Sequence variants of a minibinder against the Veg protein

The target is the Veg protein from Lactobacillales.

Target sequence: MNHNIASIKEDLKGRIGSRLTLTSQVGRKRQSEHNGVLAEMYPAVFVVDLDQGDHAVERVSYSYADVLTHSIELEFLDGETQLFG

Starting binder sequence: SILPELLGASPKDAEKAINGGEDAVFELLKKQGAESKKEVWYVLEGRAGSMHRITDEDDPDYEKYAEVVEFFQNYEPRDLKKLIRHIKKVAAQ

Predicted structure:
């Protein structure tokens, strides 16, 4: 379980290129769920390639703080599921 | 104003940077650790998304953050200059 930004960054570094499910909280009552790949990492944000259907991909960035506060949650499909967020 | 939160700076510094355009914004975010204009694009996208998710729907800035987020959803080329122009326009509303 991740408790700080440094821990989140370390765990994500090992999963660049891995498929994930990203759940984001929109307001108090809504969630959105997307599938994609962890594509890139930068000091303050990471970038995912989100599937848009029919071979389309949308590249979107998220803050590591969003994972820490559970504004978004990540689940990787690498045989060892970790819930980020 | 949405500028301080998006640019990670005081109101004065944020206003100065947005009025100085792409290069001024890049220099400001370079001081914050950004290493390229590509990274600046992603940092601004992440900040706008984060602020949109946490800003109360009754806050007058909610719609401004939503307009910035919509830019990232509707424009294909990652052109930092166009992004900065859009943010400046939205902030002035």

All structures and affinity outcomes given here are computed predictions, with no experimental measurement behind them.

1. Y42L/S50R has lower predicted affinity than the starting design, which remains the baseline. In the baseline's fourth helix, Tyr42 lies against target Tyr42, Val47, Arg59 and Ser61, while Ser50 hydrogen-bonds to target Asp66. The mutant cannot be placed reliably on the target. Leucine may cover less surface than the aromatic ring, but the effects of the two changes cannot be separated.

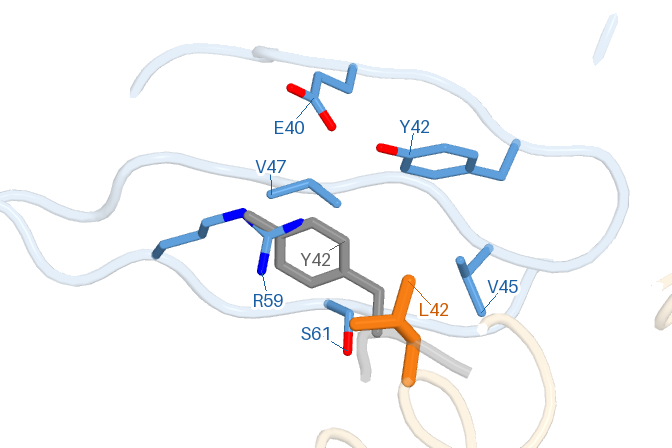
Y42L, with the old side chain in gray, the new one in orange, and target Glu40, Tyr42, Val45, Val47, Arg59 and Ser61 in blue. The close-ups each come from a single predicted structure, whose polar contacts are dashed; the description keeps to bonds found in a majority of the models.

2. G46A gives much higher predicted affinity and becomes the baseline. Binder Ala46, in the fourth helix, keeps glycine's backbone hydrogen bond to target Ser61 and adds packing against target Tyr62 and Ser63. The methyl group probably fills a small gap, and alanine's greater preference for helices may also help.

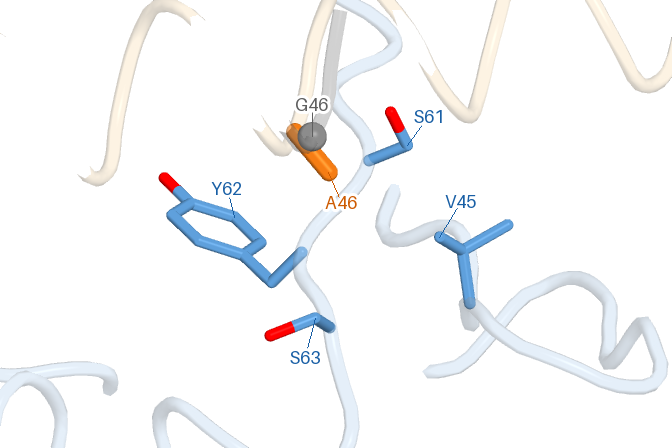
G46A beside target Val45, Ser61, Tyr62 and Ser63.

3. With E39I, predicted affinity is much lower than that of the baseline. Binder Glu39, earlier in the same helix, rests against target Tyr42 and Pro43, and no dependable binding mode emerges with isoleucine. A branched, nonpolar side chain may fit poorly where flexible glutamate can pack while leaving its charge in water.

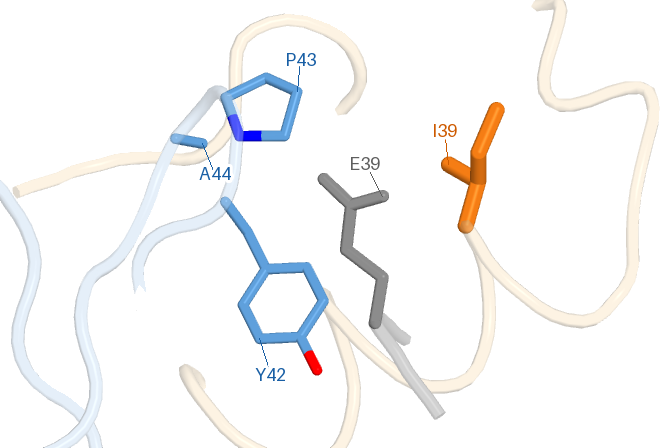
E39I overlaid on the baseline pose, with target Tyr42, Pro43 and Ala44.

4. Y75N leaves predicted affinity essentially unchanged and is not kept. Neither residue at this binder loop position makes a steady target contact. Binder Arg78 is no longer close to the like charge of target Arg59, but this brings no evident benefit.

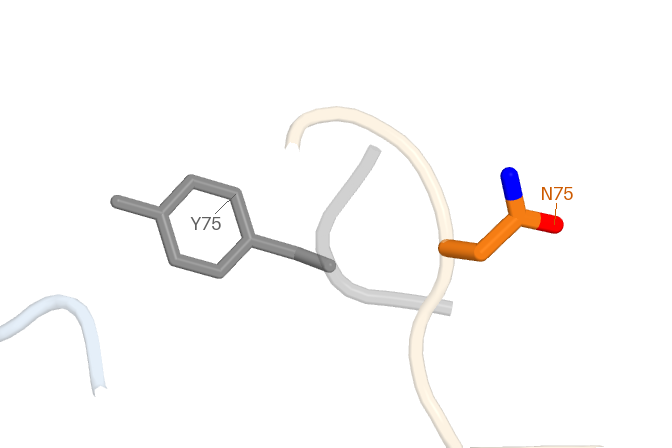
Y75N, with the baseline binder overlaid on the mutant pose and no target residue near enough to draw.

5. S50N lowers predicted affinity. Binder Asn50 gives up serine's hydrogen bond to target Asp66, instead packing against that residue and hydrogen-bonding to target Ser71. The exchange suggests that a direct polar interaction with the carboxylate is worth more than these replacement contacts.

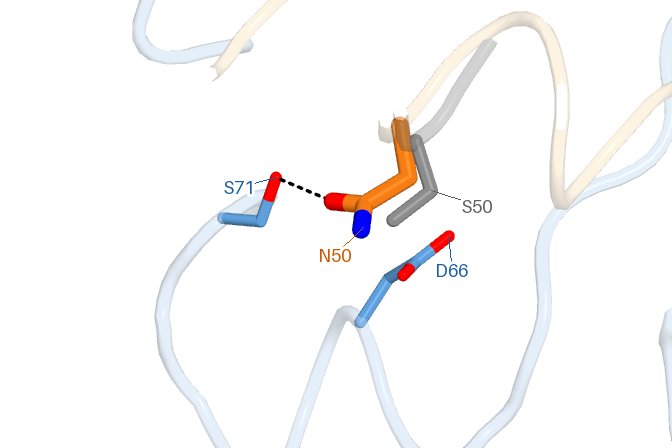
S50N with target Asp66 and Ser71.

6. For A46I, predicted affinity falls far below the baseline. Binder Ala46 fits against target Tyr62 and Ser63, whereas the mutant has no well-defined bound position. Isoleucine is probably too bulky for a site where the helix backbone approaches the target strand closely.

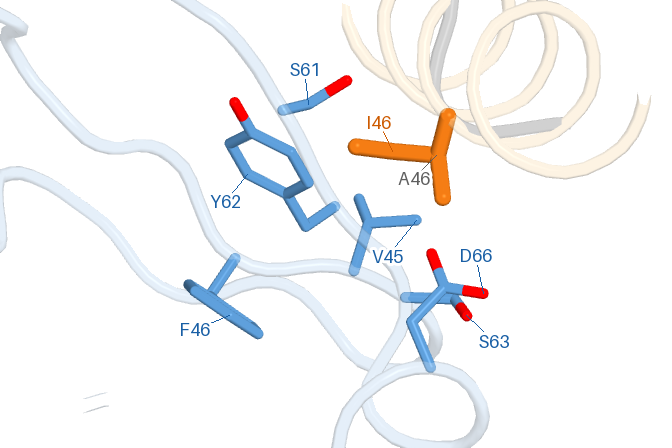
A46I overlaid on the baseline pose, with target Val45, Phe46, Ser61, Tyr62, Ser63 and Asp66.

7. The K38Y mutant has lower predicted affinity. In the fourth helix, binder Lys38 forms a salt bridge with target Glu40; the tyrosine leans on target Tyr42 instead, and binder Val43 loses its packing against target Val45. The new aromatic contact apparently does not make up for these losses.

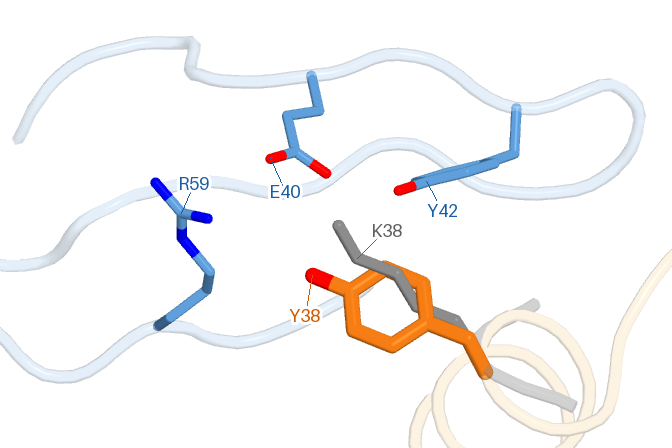
K38Y near target Glu40, Tyr42 and Arg59.

8. Y42M/Y75F lowers predicted affinity sharply. The baseline's Tyr42 spans target Tyr42, Val47 and Ser61, its Tyr75 has no persistent partner on the target, and the mutant's placement is uncertain. Because binder position 75 tolerates asparagine, loss of the ring at position 42 is the likelier cause, although that change is not tested alone.

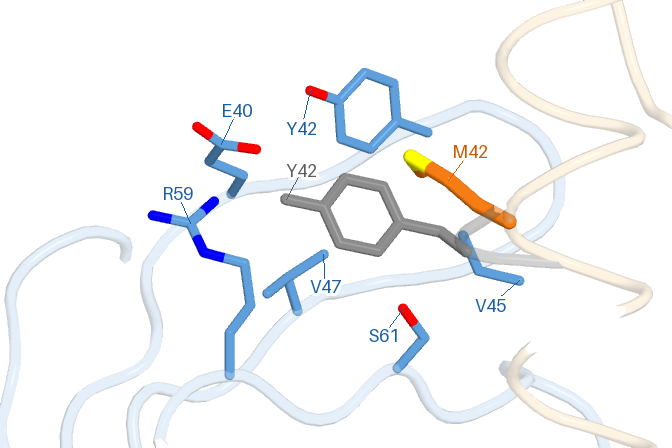
Y42M among target Glu40, Tyr42, Val45, Val47, Arg59 and Ser61.

9. A46L results in much lower predicted affinity. The close fit of binder Ala46 against target Tyr62 and Ser63 gives way to a complex that cannot be modelled with confidence. Leucine suits helices well, so size is a more plausible explanation than helix preference.

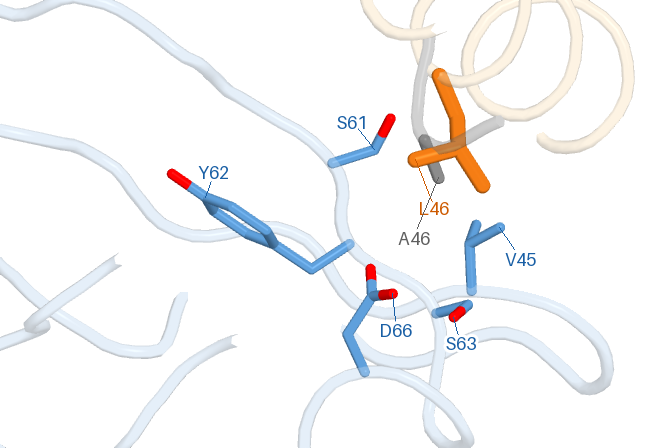
A46L with target Val45, Ser61, Tyr62, Ser63 and Asp66.

10. E39K/S50E puts predicted affinity far below the baseline. It replaces the binder residues that meet target Tyr42 and Pro43 and hydrogen-bond to target Asp66, and no reliable pose remains. Binder Glu50 could repel that aspartate, but position 39 is also sensitive to substitution, so either change or both may be responsible.

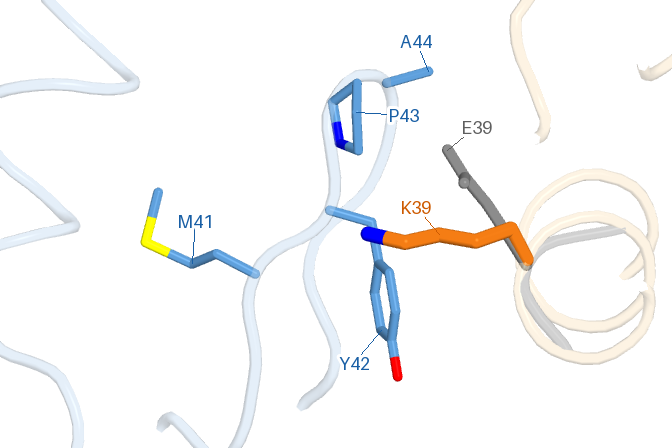
E39K overlaid on the baseline pose, with target Met41, Tyr42, Pro43 and Ala44.

11. With E45L/Y62G, predicted affinity is about the same, and the baseline stands. In the fourth helix, binder Leu45 packs against target Val60 and Ser61 but lacks glutamate's hydrogen bonds to the latter. Binder position 62, in the fifth helix, has no steady target contact in either form. Elsewhere, binder Glu35, Lys38 and Glu39 gain contacts with target Pro43, Tyr42 and Ala44, respectively, while binder Arg53 loses its hydrogen bond to target Ser71. These gains and losses may cancel.

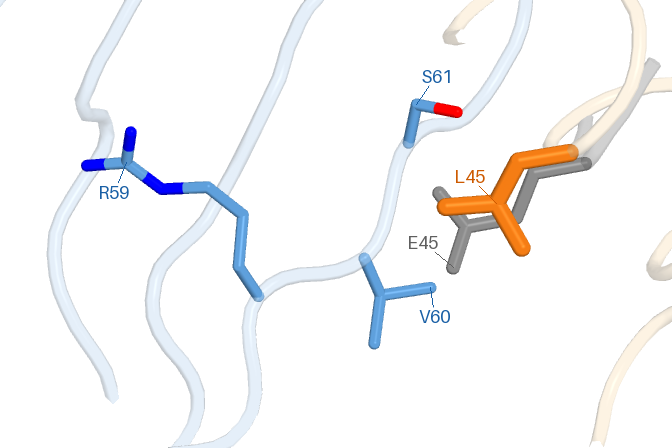
E45L beside target Arg59, Val60 and Ser61.

12. A46K greatly lowers predicted affinity. Lysine replaces the alanine that meets target Tyr62 and Ser63, and the binder finds no convincing position. As with isoleucine and leucine, a lack of room is the simplest interpretation, even for this flexible, charged side chain.

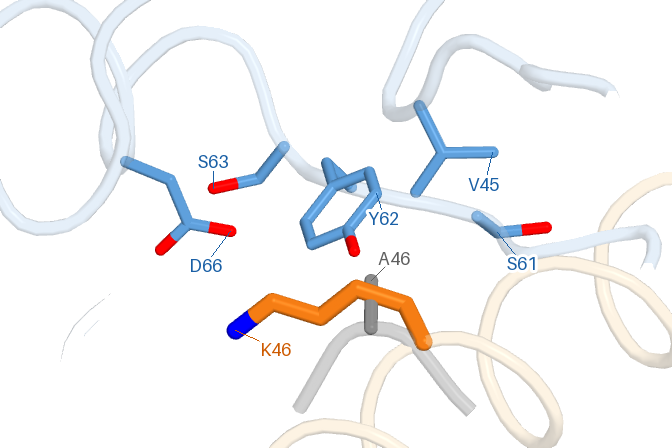
A46K near target Val45, Ser61, Tyr62, Ser63 and Asp66.

13. For E45Q, predicted affinity is higher, and the change joins G46A in the baseline. Binder Gln45 preserves the packing against target Val60 and the hydrogen bonds to target Ser61, and adds a hydrogen bond to the backbone of target Arg59. Binder Ala46 also settles against target Ser61. An amide can both donate and accept hydrogen bonds, which probably suits this strand's backbone better than a carboxylate that only accepts.

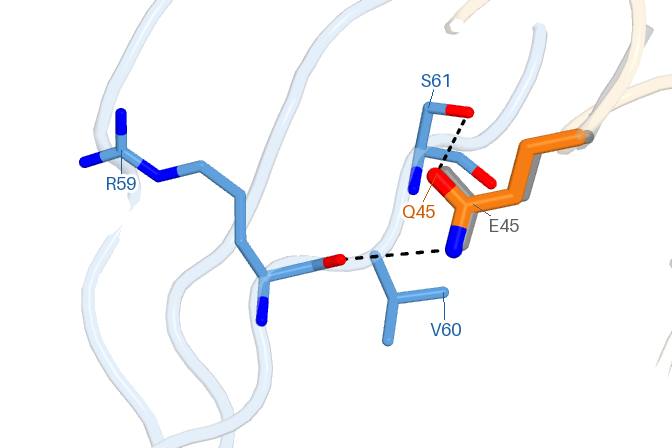
E45Q with target Arg59, Val60 and Ser61.

14. Y75N, now made on the G46A/E45Q baseline, has no appreciable effect on predicted affinity and is not retained. This binder loop position again forms no lasting target contact, consistent with a minor role in recognition.

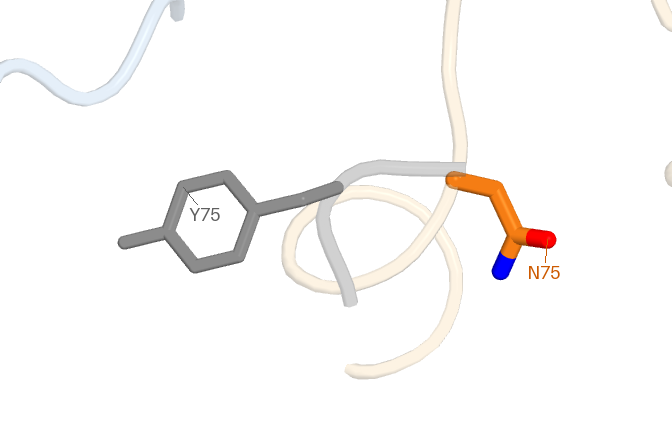
Y75N, with the baseline binder superposed on the mutant pose and no target residue within drawing range.

15. The E39I/Y42S mutant shows much lower predicted affinity. Binder Glu39 and Tyr42 together cover target Tyr42, Pro43, Val47, Arg59 and Ser61, and without them the bound arrangement is unresolved. Serine is unlikely to fill the ring's place, but E39I alone already causes a large drop, so the contribution of Y42S is unknown.

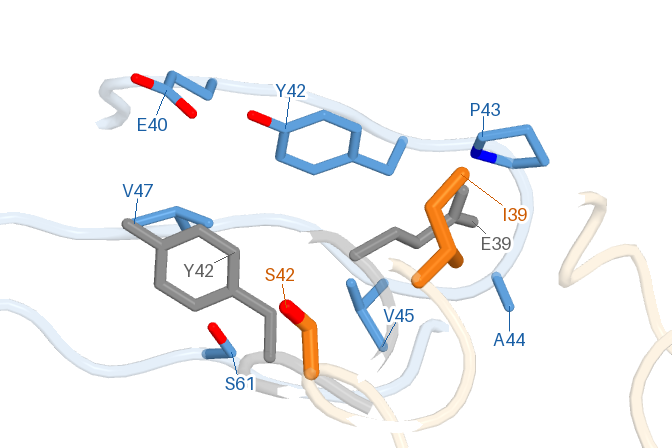
E39I/Y42S with target Glu40, Tyr42, Pro43, Ala44, Val45, Val47 and Ser61.

16. E15K roughly matches the baseline in predicted affinity and is not carried forward. Position 15, in the binder's second helix, does not steadily engage the target with either residue, which probably explains why the charge reversal is tolerated.

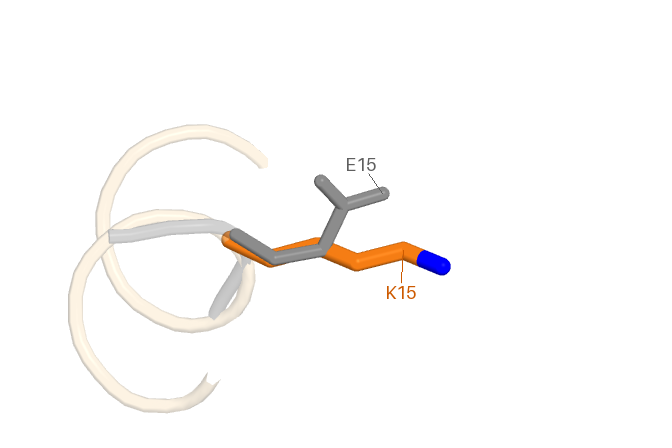
E15K, with no target residue close enough to be shown.

17. S50K/Q73R yields higher predicted affinity and becomes the baseline. Binder Lys50 replaces serine's hydrogen bond to target Asp66 with a salt bridge. In the fifth helix, binder Gln73 only grazes target Glu58, whereas Arg73 packs against it and forms a salt bridge. Binder Glu35 gains packing against target Pro43 and binder Glu39 a hydrogen bond to the backbone of target Ala44, while binder Lys38 loses its salt bridge to target Glu40. The new charge pairs plausibly explain the gain, but neither change can be credited alone.

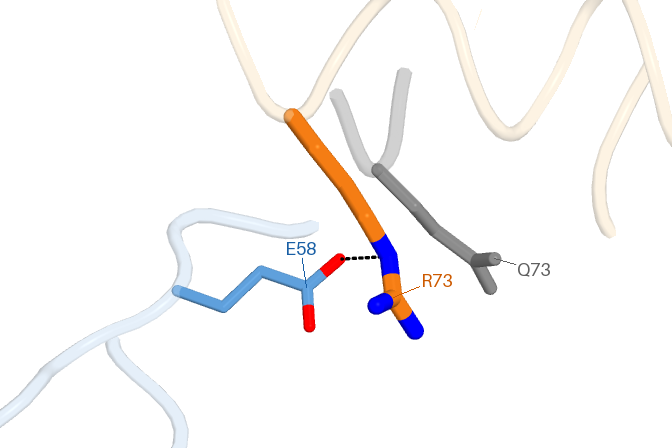
Q73R beside target Glu58.

The best design overall is G46A/E45Q/S50K/Q73R, with much higher predicted affinity than the start and a confidently modelled interface.

Final binder sequence: SILPELLGASPKDAEKAINGGEDAVFELLKKQGAESKKEVWYVLQARAGKMHRITDEDDPDYEKYAEVVEFFRNYEPRDLKKLIRHIKKVAAQ

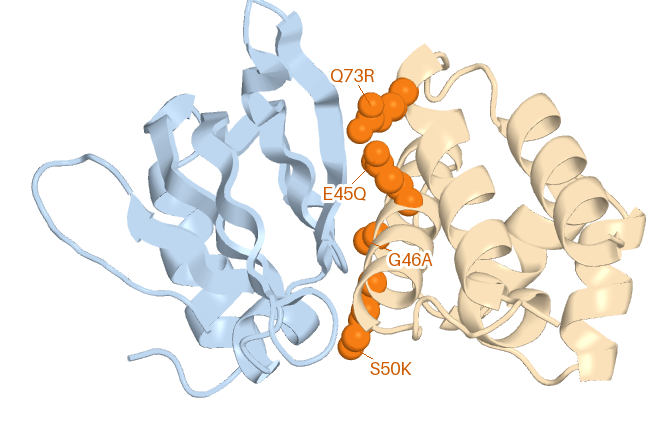
The whole final complex, with the target in pale blue, the binder in pale orange and the side chains that differ from the start as orange spheres.

The predictions favor a binder helix laid closely against the target strand from Arg59 to Ser63. The clearest preference is for alanine at binder position 46, where glycine offers less packing and isoleucine, leucine and lysine all appear too large. At binder position 45, glutamine is favored, probably for its hydrogen bonds to the target backbone. Binder Glu39 and Tyr42 cover the neighboring patch around target Tyr42, Pro43 and Val47 and are best retained, although the evidence for the tyrosine comes only from its contacts and from double mutants.

Around this core, the predictions favor complementary charges. Binder Lys50 and Arg73, supported only as a pair, face target Asp66 and Glu58, and the unvaried binder Arg53 and Glu57 form salt bridges with target Asp66 and Arg30. Lysine is preferred to tyrosine at binder position 38, even though its salt bridge is absent from the final model. The single changes at binder positions 15 and 75 make little difference. For higher predicted affinity, a binder should avoid bulk at position 46, isoleucine at 39, asparagine at 50 and, less certainly, loss of the aromatic ring at 42 or an acidic side chain facing target Asp66.